The target is a TfoX/Sxy family protein from Bacteroidota.

Target sequence: MAYDELLADRIRHILKSRHVVFTEKKMMGGIGFMVDDKLCIGIFRNELMCRVHPEKMPDYLERTGARQMMHGKRQMKGYLNIADEGFDMDSDLEFWVQACLLFNPLAKSSKKKK

Starting nanobody, numbered sequentially along the chain: QVQLVESGGGLVQAGGSLRLSCAASGSNISLYLMGWYRQAPGKQRDFLAVITGDGSTYYADSVKGRFTISRDNAKNTAYLQMNSLKVEDTAVYYCAAADPEYLDYIYWGQGTQVTVSS

Predicted starting complex, target first:
């Protein structure tokens, strides 16, 4: 499997229970949950991938399992990877889903018209 | 605005090897996650492998140990080395790229046919 299907089911449950309209989109090595046609939260391998307020990153990075998402030496501003210990409890996963939902209205769409 | 062109596909006997290349233009692949997918007739396009800008790799279970993704940023090219090929590996193989700032959008190549005969 390219990603943790159990984690995906947990995310689906939270979004549905909060009446969030979302779609799912395959991504390289994982899955993305799209809200308002923008990536909200995702999974890469068995790690959570969170798109959050860049200004809140310092506080979020202090949480267990949270790391700055990197591409090579480049910091991906507003993107976090969360290791298993950071979402193992349902309350921690709900925290991250909420953090992503708070940012989502401000997120830029990646739609390419071509 | 990266464009991707795959090459290296063809007919190969089961147990054999093949190396696919993905030549990129319009942008520097060092800025992108690079990956490979495949699609057999009547099936969905399946993820195979991804390589990050720092060289970290991740593979689908079905190809782990047999396939190796690599990149040569100086040549603006990604590769897929396929060993121990099986008939079920027969598919159109697609190179893929994703900008880390827009991870939900995948740029696709046009595909190259790989046919594995018994």
């Amino acid at each position: 499997m390219a990603y943790d299907e159990l984690l995906a089911d947990r995310i689906r449950h939270i979004l549905k229970s909060r009446h969030v309209v979302f779609t799912e989109k395959k991504m390289m090595g994982g899955i993305g949950f799209m809200v308002d046609d923008k990536l909200c939260i995702g999974i890469f391998r068995n790690e959570l991938m969170c798109r959050v307020h860049p200004e809140k990153m310092p506080d979020y990075l202090e949480r267990t399992g949270a790391r700055q998402m990197m591409h090579g030496k480049r910091q991906m501003k507003g993107y976090l990877n969360i290791a298993d210990e950071g979402f193992d409890m349902d309350s921690d996963l709900e925290f991250w889903v909420q953090a992503c939902l708070l940012f989502n209205p401000l997120a830029k769409s990646s739609k390419k018209k071509k | 605005q990266v464009q991707l062109v795959e090459s290296g596909g063809g007919l190969v006997q089961a147990g054999g090897s093949l190396r696919l290349s993905c030549a990129a233009s319009g942008s520097n692949i060092s800025l992108y996650l690079m990956g490979w997918y495949r699609q057999a007739p009547g099936k969905q396009r399946d993820f195979l492998a991804v390589i990050t800008g720092d060289g970290s790799t991740y593979y689908a279970d079905s190809v782990k140990g047999r396939f190796t993704i690599s990149r040569d940023n100086a040549k603006n090219t990604a590769y897929l080395q396929m060993n121990s090929l099986k008939v079920e590996d027969t598919a159109v193989y697609y190179c893929a790229a994703a900008d880390p700032e827009y991870l939900d959008y995948i740029y696709w190549g046009q595909g190259t046919q790989v046919t594995v005969s018994s």

The structures and binding effects described here all come from prediction rather than measurement.

## Trial 1: positions 35, 53 and 102

G35Y+G53Q+Y102H is predicted to be severely damaging, so the starting design stays. Binder G35 lies just within reach of target M28, and binder G53 grazes target H71 and G72. Larger side chains may crowd these spots, but the variant cannot be placed reliably, and no single mutation can be blamed.

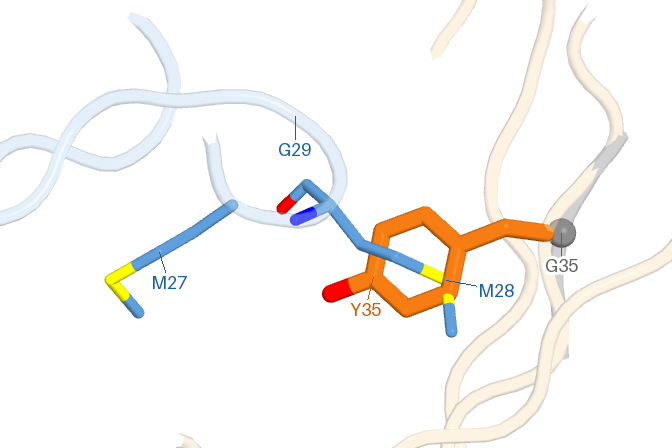
G35Y laid onto the starting pose, with the old residue gray, the new side chain orange and target M27, M28 and G29 blue. Only one of the repeated predictions is pictured each time, with dashes for its possible hydrogen bonds; the text counts only contacts that most of the models share.

## Trial 2: position 104

D104E leaves predicted binding essentially unchanged and is not kept. The longer CDR3 acid preserves the backbone hydrogen bond to target K25, the hydrogen bond to S110 and the contact with M34. It adds packing against K25, while binder L103 loses target M27 and M69.

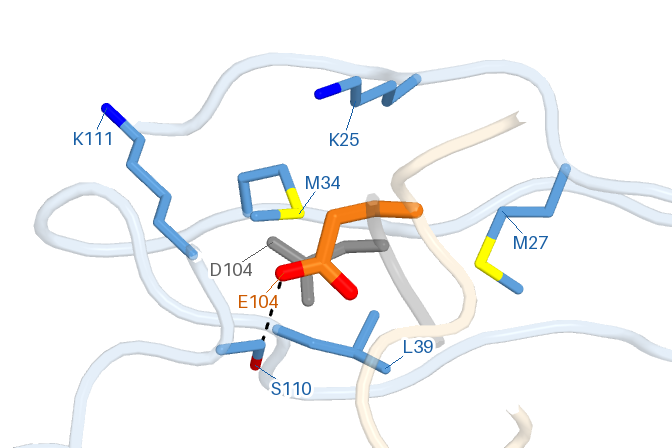
D104E with target K25, M34 and S110.

## Trial 3: positions 32, 58, 99 and 107

Y32H+Y58D+D99W+Y107D ranks lower than the starting design and is dropped. Of the original residues, only binder Y58 is well engaged, hydrogen bonding to the target A2 backbone and resting against A2, G29 and R45. Losing that ring may contribute, although there is no dependable model of the variant complex.

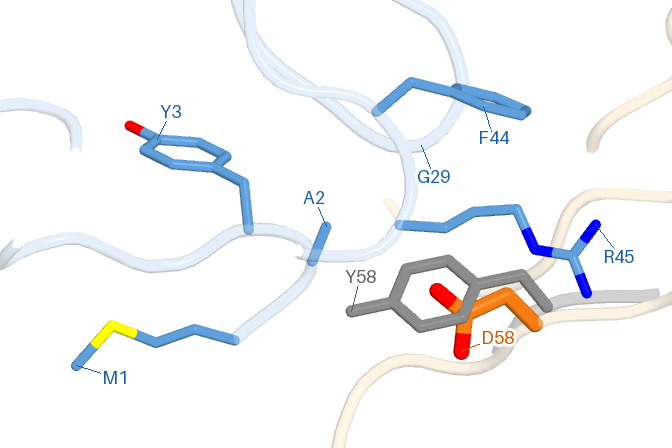
Y58D with target A2, G29 and R45.

## Trial 4: positions 53, 56 and 98

G53S+S56R+A98S is predicted to be tolerated, with no real gain, and is not retained. Binder S98 settles against target M28, but binder S53 only brushes target G72. Binder R56 brings a positive charge close to target R67, which could offset the added packing.

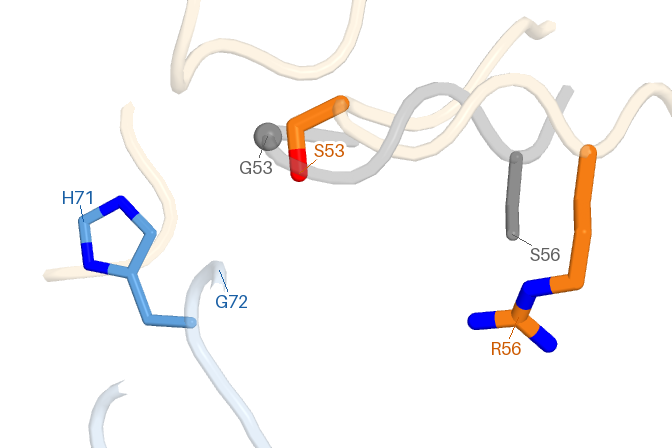
G53S and S56R with target H71 and G72.

## Trial 5: position 102

Y102F is predicted to be advantageous and gives the best design so far. The CDR3 tyrosine leans on target S110, whereas phenylalanine reaches S109, S110 and K113. Without its hydroxyl, the ring presumably lies more comfortably along the target's C-terminal tail.

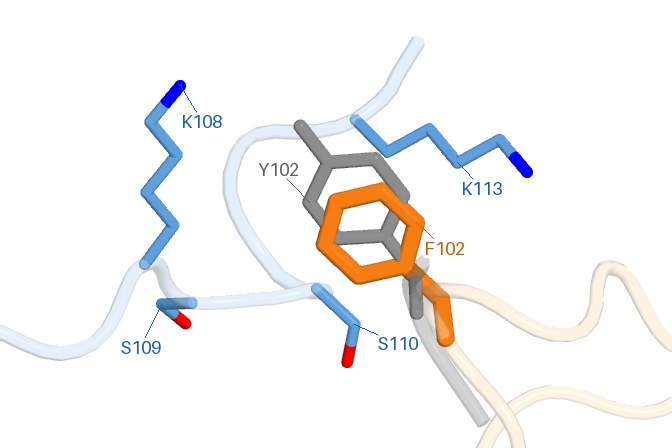
Y102F beside target S109, S110 and K113.

## Trial 6: position 33

L33N ranks about level with the Y102F design and is not adopted. In CDR1, leucine touches target F44 and H71; asparagine gives up F44 but adds a hydrogen bond to H71. Binder S30 meanwhile loses its backbone bond to that histidine, so the exchange looks roughly even.

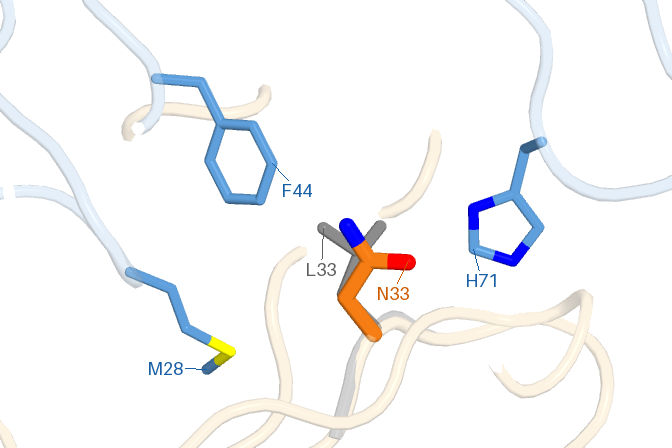
L33N with target M28, F44 and H71.

## Trial 7: positions 56, 102 and 107

With S56I+F102L+Y107E, predicted binding is sharply reduced, and the set is discarded. Binder L102 retains target S110 but loses S109 and K113, while binder positions 56 and 107 contribute little contact before or after. Reduced coverage of the tail may matter, though the contacts hardly explain so large a drop.

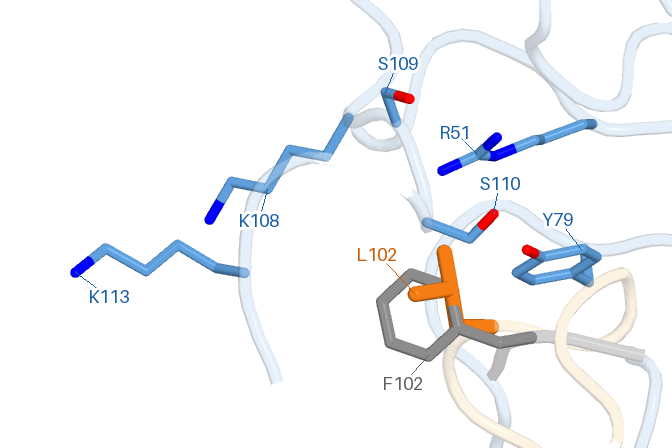
F102L beside target S109, S110 and K113.

## Trial 8: positions 58, 102 and 107

Y58R+F102L+Y107F ranks far lower than the best design so far. It removes two engaged aromatic rings and puts a positive charge where binder Y58 meets target R45. Repulsion is plausible, but the binding geometry is too uncertain to confirm it.

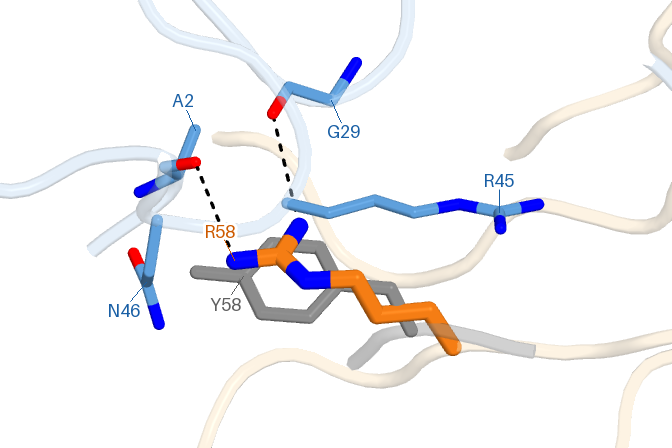
Y58R with target A2, G29 and R45.

## Trial 9: position 58

Y58D alone is predicted to be harmful, so tyrosine stays. Aspartate still touches target R45 but forms no salt bridge, and both the hydrogen bond to the target A2 backbone and the G29 contact disappear. In this setting, the charge apparently does not repay the loss of the ring.

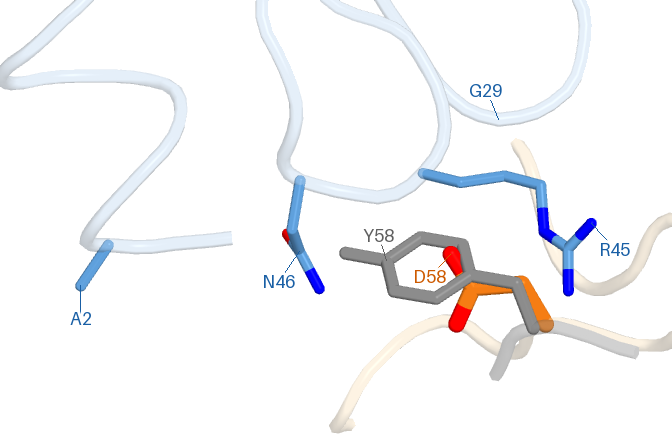
Y58D beside target A2, G29, R45 and N46.

## Trial 10: positions 50, 58 and 104

V50A+Y58F+D104L reduces predicted binding and is set aside. Binder A50 no longer reaches target F44, and binder F58 picks up F44 but cannot hydrogen bond to target A2. Binder L104 trades its polar bonds with target K25 and S110 for nonpolar contact across K25, M27 and M34. The individual effects cannot be separated.

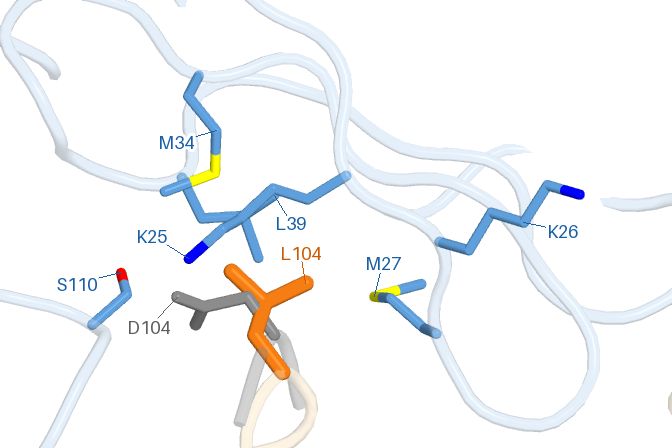
D104L with target K25, M27, M34 and S110.

## Trial 11: position 102

F102Q is predicted to be damaging, and phenylalanine is retained. Glutamine abandons target S109, S110 and K113 and merely skims K112. A flexible amide seems a poor substitute for a broad ring against this tail.

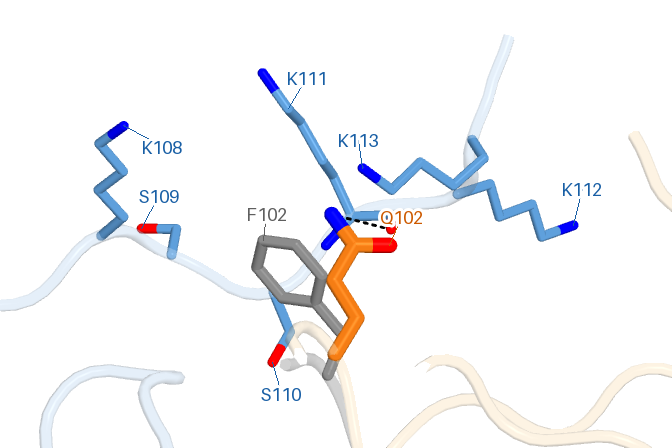
F102Q along target residues K108 to K113.

## Trial 12: position 100

P100Q ranks lower than the best design so far, which still carries only Y102F. Glutamine keeps target H71 but loses M76, and neighbouring binder E101 loses its salt bridge to target R74. Binder L103 gains contacts, suggesting that CDR3 rearranges once proline no longer restrains its backbone.

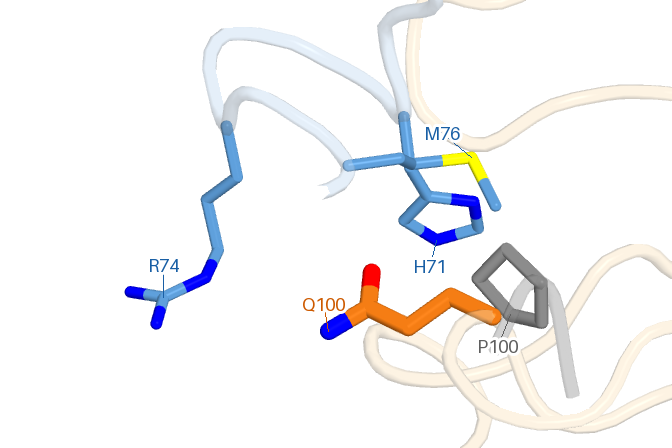
P100Q with target H71, R74 and M76.

## Trial 13: positions 30, 33, 53 and 56

S30D+L33N+G53S+S56R improves predicted binding, and all four mutations are carried forward. Binder R56 lies against target F44 and forms a salt bridge with E47, despite nearby R67. Binder S53 hydrogen bonds to the target G72 backbone, and the backbone bond to target H71 passes from binder position 30 to L31.

Three of these mutations appeared in neutral trials, without the E47 and G72 bonds. The benefit may therefore depend on the combination; S30D is not tested alone.

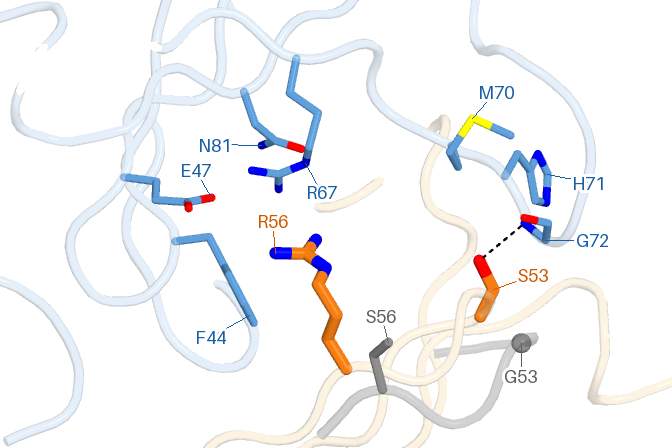
S56R and G53S with target F44, E47, R67 and G72.

## Trial 14: positions 31, 58 and 99

Against this new best design, L31I+Y58N+D99L is predicted to be harmful and is not kept. Binder I31 adds packing on target H71, which binder L99 only grazes. Binder N58 swaps a hydrogen bond to the target M1 backbone for one to G29 and remains well packed. These contacts do not explain the decline.

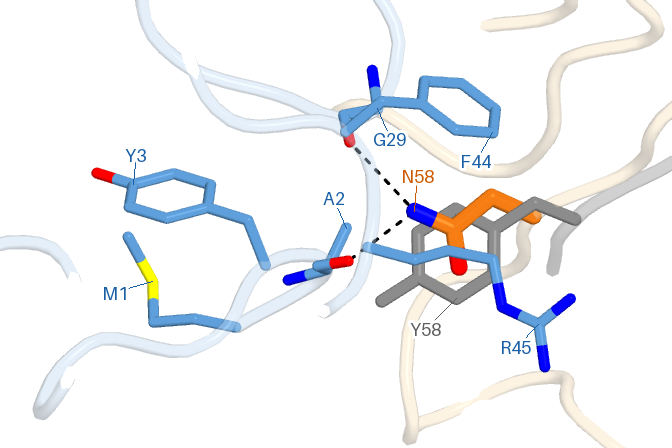
Y58N with target M1, A2, G29 and R45.

## Trial 15: positions 58, 101 and 104

Y58D+E101I+D104F is predicted to be strongly advantageous and becomes the best design so far. Binder F104 surrenders a salt bridge to target K25 but spreads across K25, K26, M27, G32, M34 and L39, where methionines, leucine and lysine stems offer a ring plenty of nonpolar surface. Binder I101 keeps the contact with target H71.

Binder D58 now forms the salt bridge with target R45 that was missing in trial 9, and binder F47, V50 and the Y59 backbone also engage that arginine. Either the altered surroundings make aspartate useful, or its companion mutations outweigh its cost.

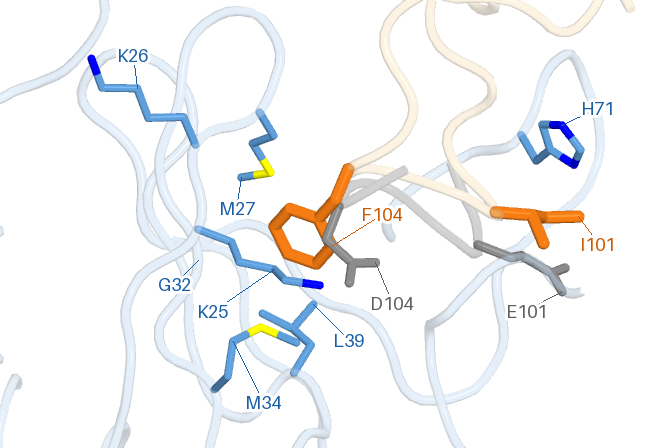
D104F and E101I with target K25, M27, M34, L39 and H71.

## Trial 16: positions 50, 54, 99 and 106

V50S+D54Q+D99Q+I106Y ranks far lower and is rejected. All four original residues engage the target: V50 meets its F44 and R45, D54 its M70, D99 its H71, and I106 its M27 and M28. Lost hydrophobic contact or crowding by tyrosine could be responsible, but no trustworthy complex emerges to tell us.

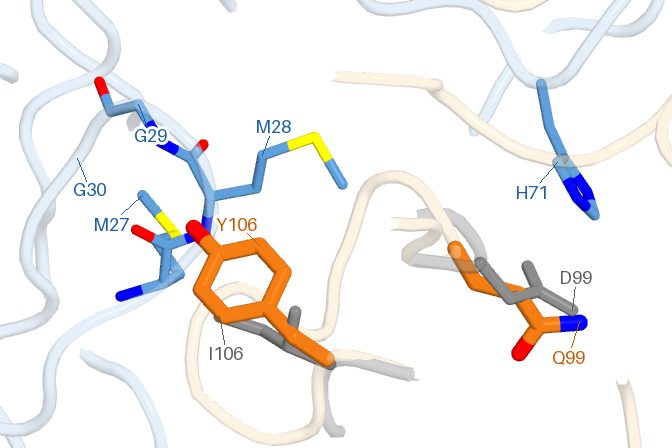
I106Y and D99Q laid onto the earlier design's pose, with target M27, M28 and H71.

## Trial 17: position 58

D58E greatly reduces predicted binding, so aspartate stays. The charge is conserved, yet the variant has no well-defined binding mode. The salt bridge and close packing around target R45 may leave little room for an extra methylene.

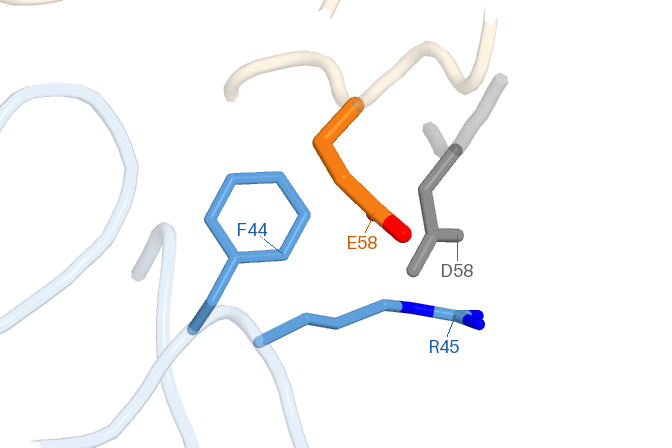
D58E with target F44 and R45.

## Trial 18: position 54

D54R is predicted to be very harmful and is discarded. Binder D54 rests against target M70, and arginine adds bulk and reverses the charge on a loop facing a fairly basic surface. Either change could hurt; the variant cannot be positioned well enough to decide.

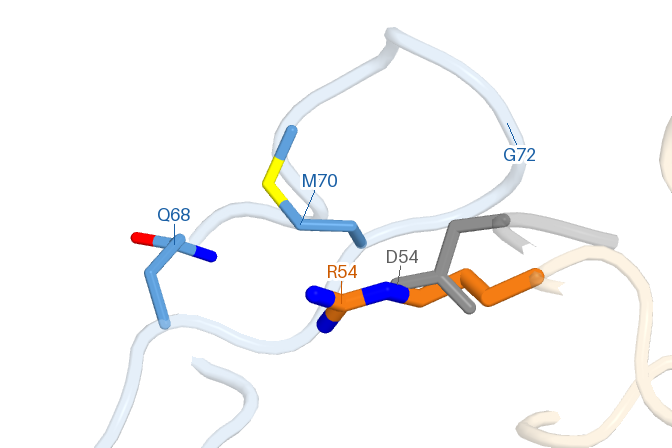
D54R with target Q68, M70 and G72.

## The final design

The overall best comes from trial 15 and ranks far higher than the start, with a confidently predicted interface. It carries S30D+L33N+G53S+S56R+Y58D+E101I+Y102F+D104F.

Final sequence: QVQLVESGGGLVQAGGSLRLSCAASGSNIDLYNMGWYRQAPGKQRDFLAVITSDGRTDYADSVKGRFTISRDNAKNTAYLQMNSLKVEDTAVYYCAAADPIFLFYIYWGQGTQVTVSS

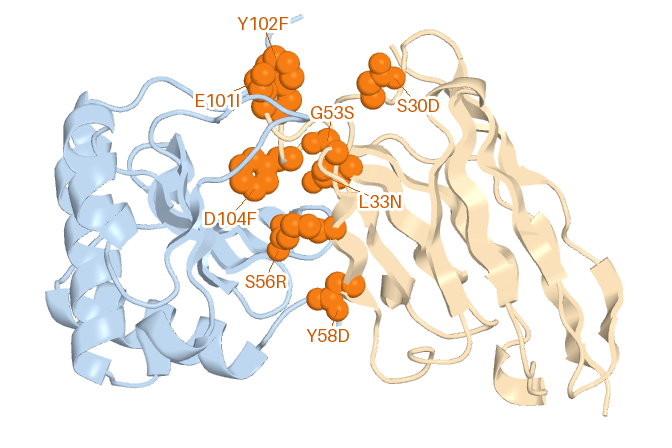
The final complex, with the target pale blue, the binder pale orange and side chains that differ from the start as orange spheres.

## What this target wants

The predictions favor hydrophobic coverage of the target's methionine-rich face. Binder L103, F104 and I106 surround target M27, binder Y37 covers target M28, and binder P100 meets target H71 and M76. Phenylalanine is the preferred residue among those tried at binder position 102, although its tail contacts do not persist in the final model.

In CDR2, they favor well-placed polar groups beside a nonpolar V50: binder R56 pairs with target E47, binder D58 with target R45, and binder S53 with the target G72 backbone. These three, like F104, arrived in combinations, so their separate contributions remain uncertain.

The clearest things to avoid in the binder are arginine at 54, glutamate at 58, and glutamine at 100 or 102. Aspartate at 58 needs care too: it is predicted to be harmful when introduced alone, and appears in the favored design with target R45 salt-bridged and surrounded by neighbouring contacts.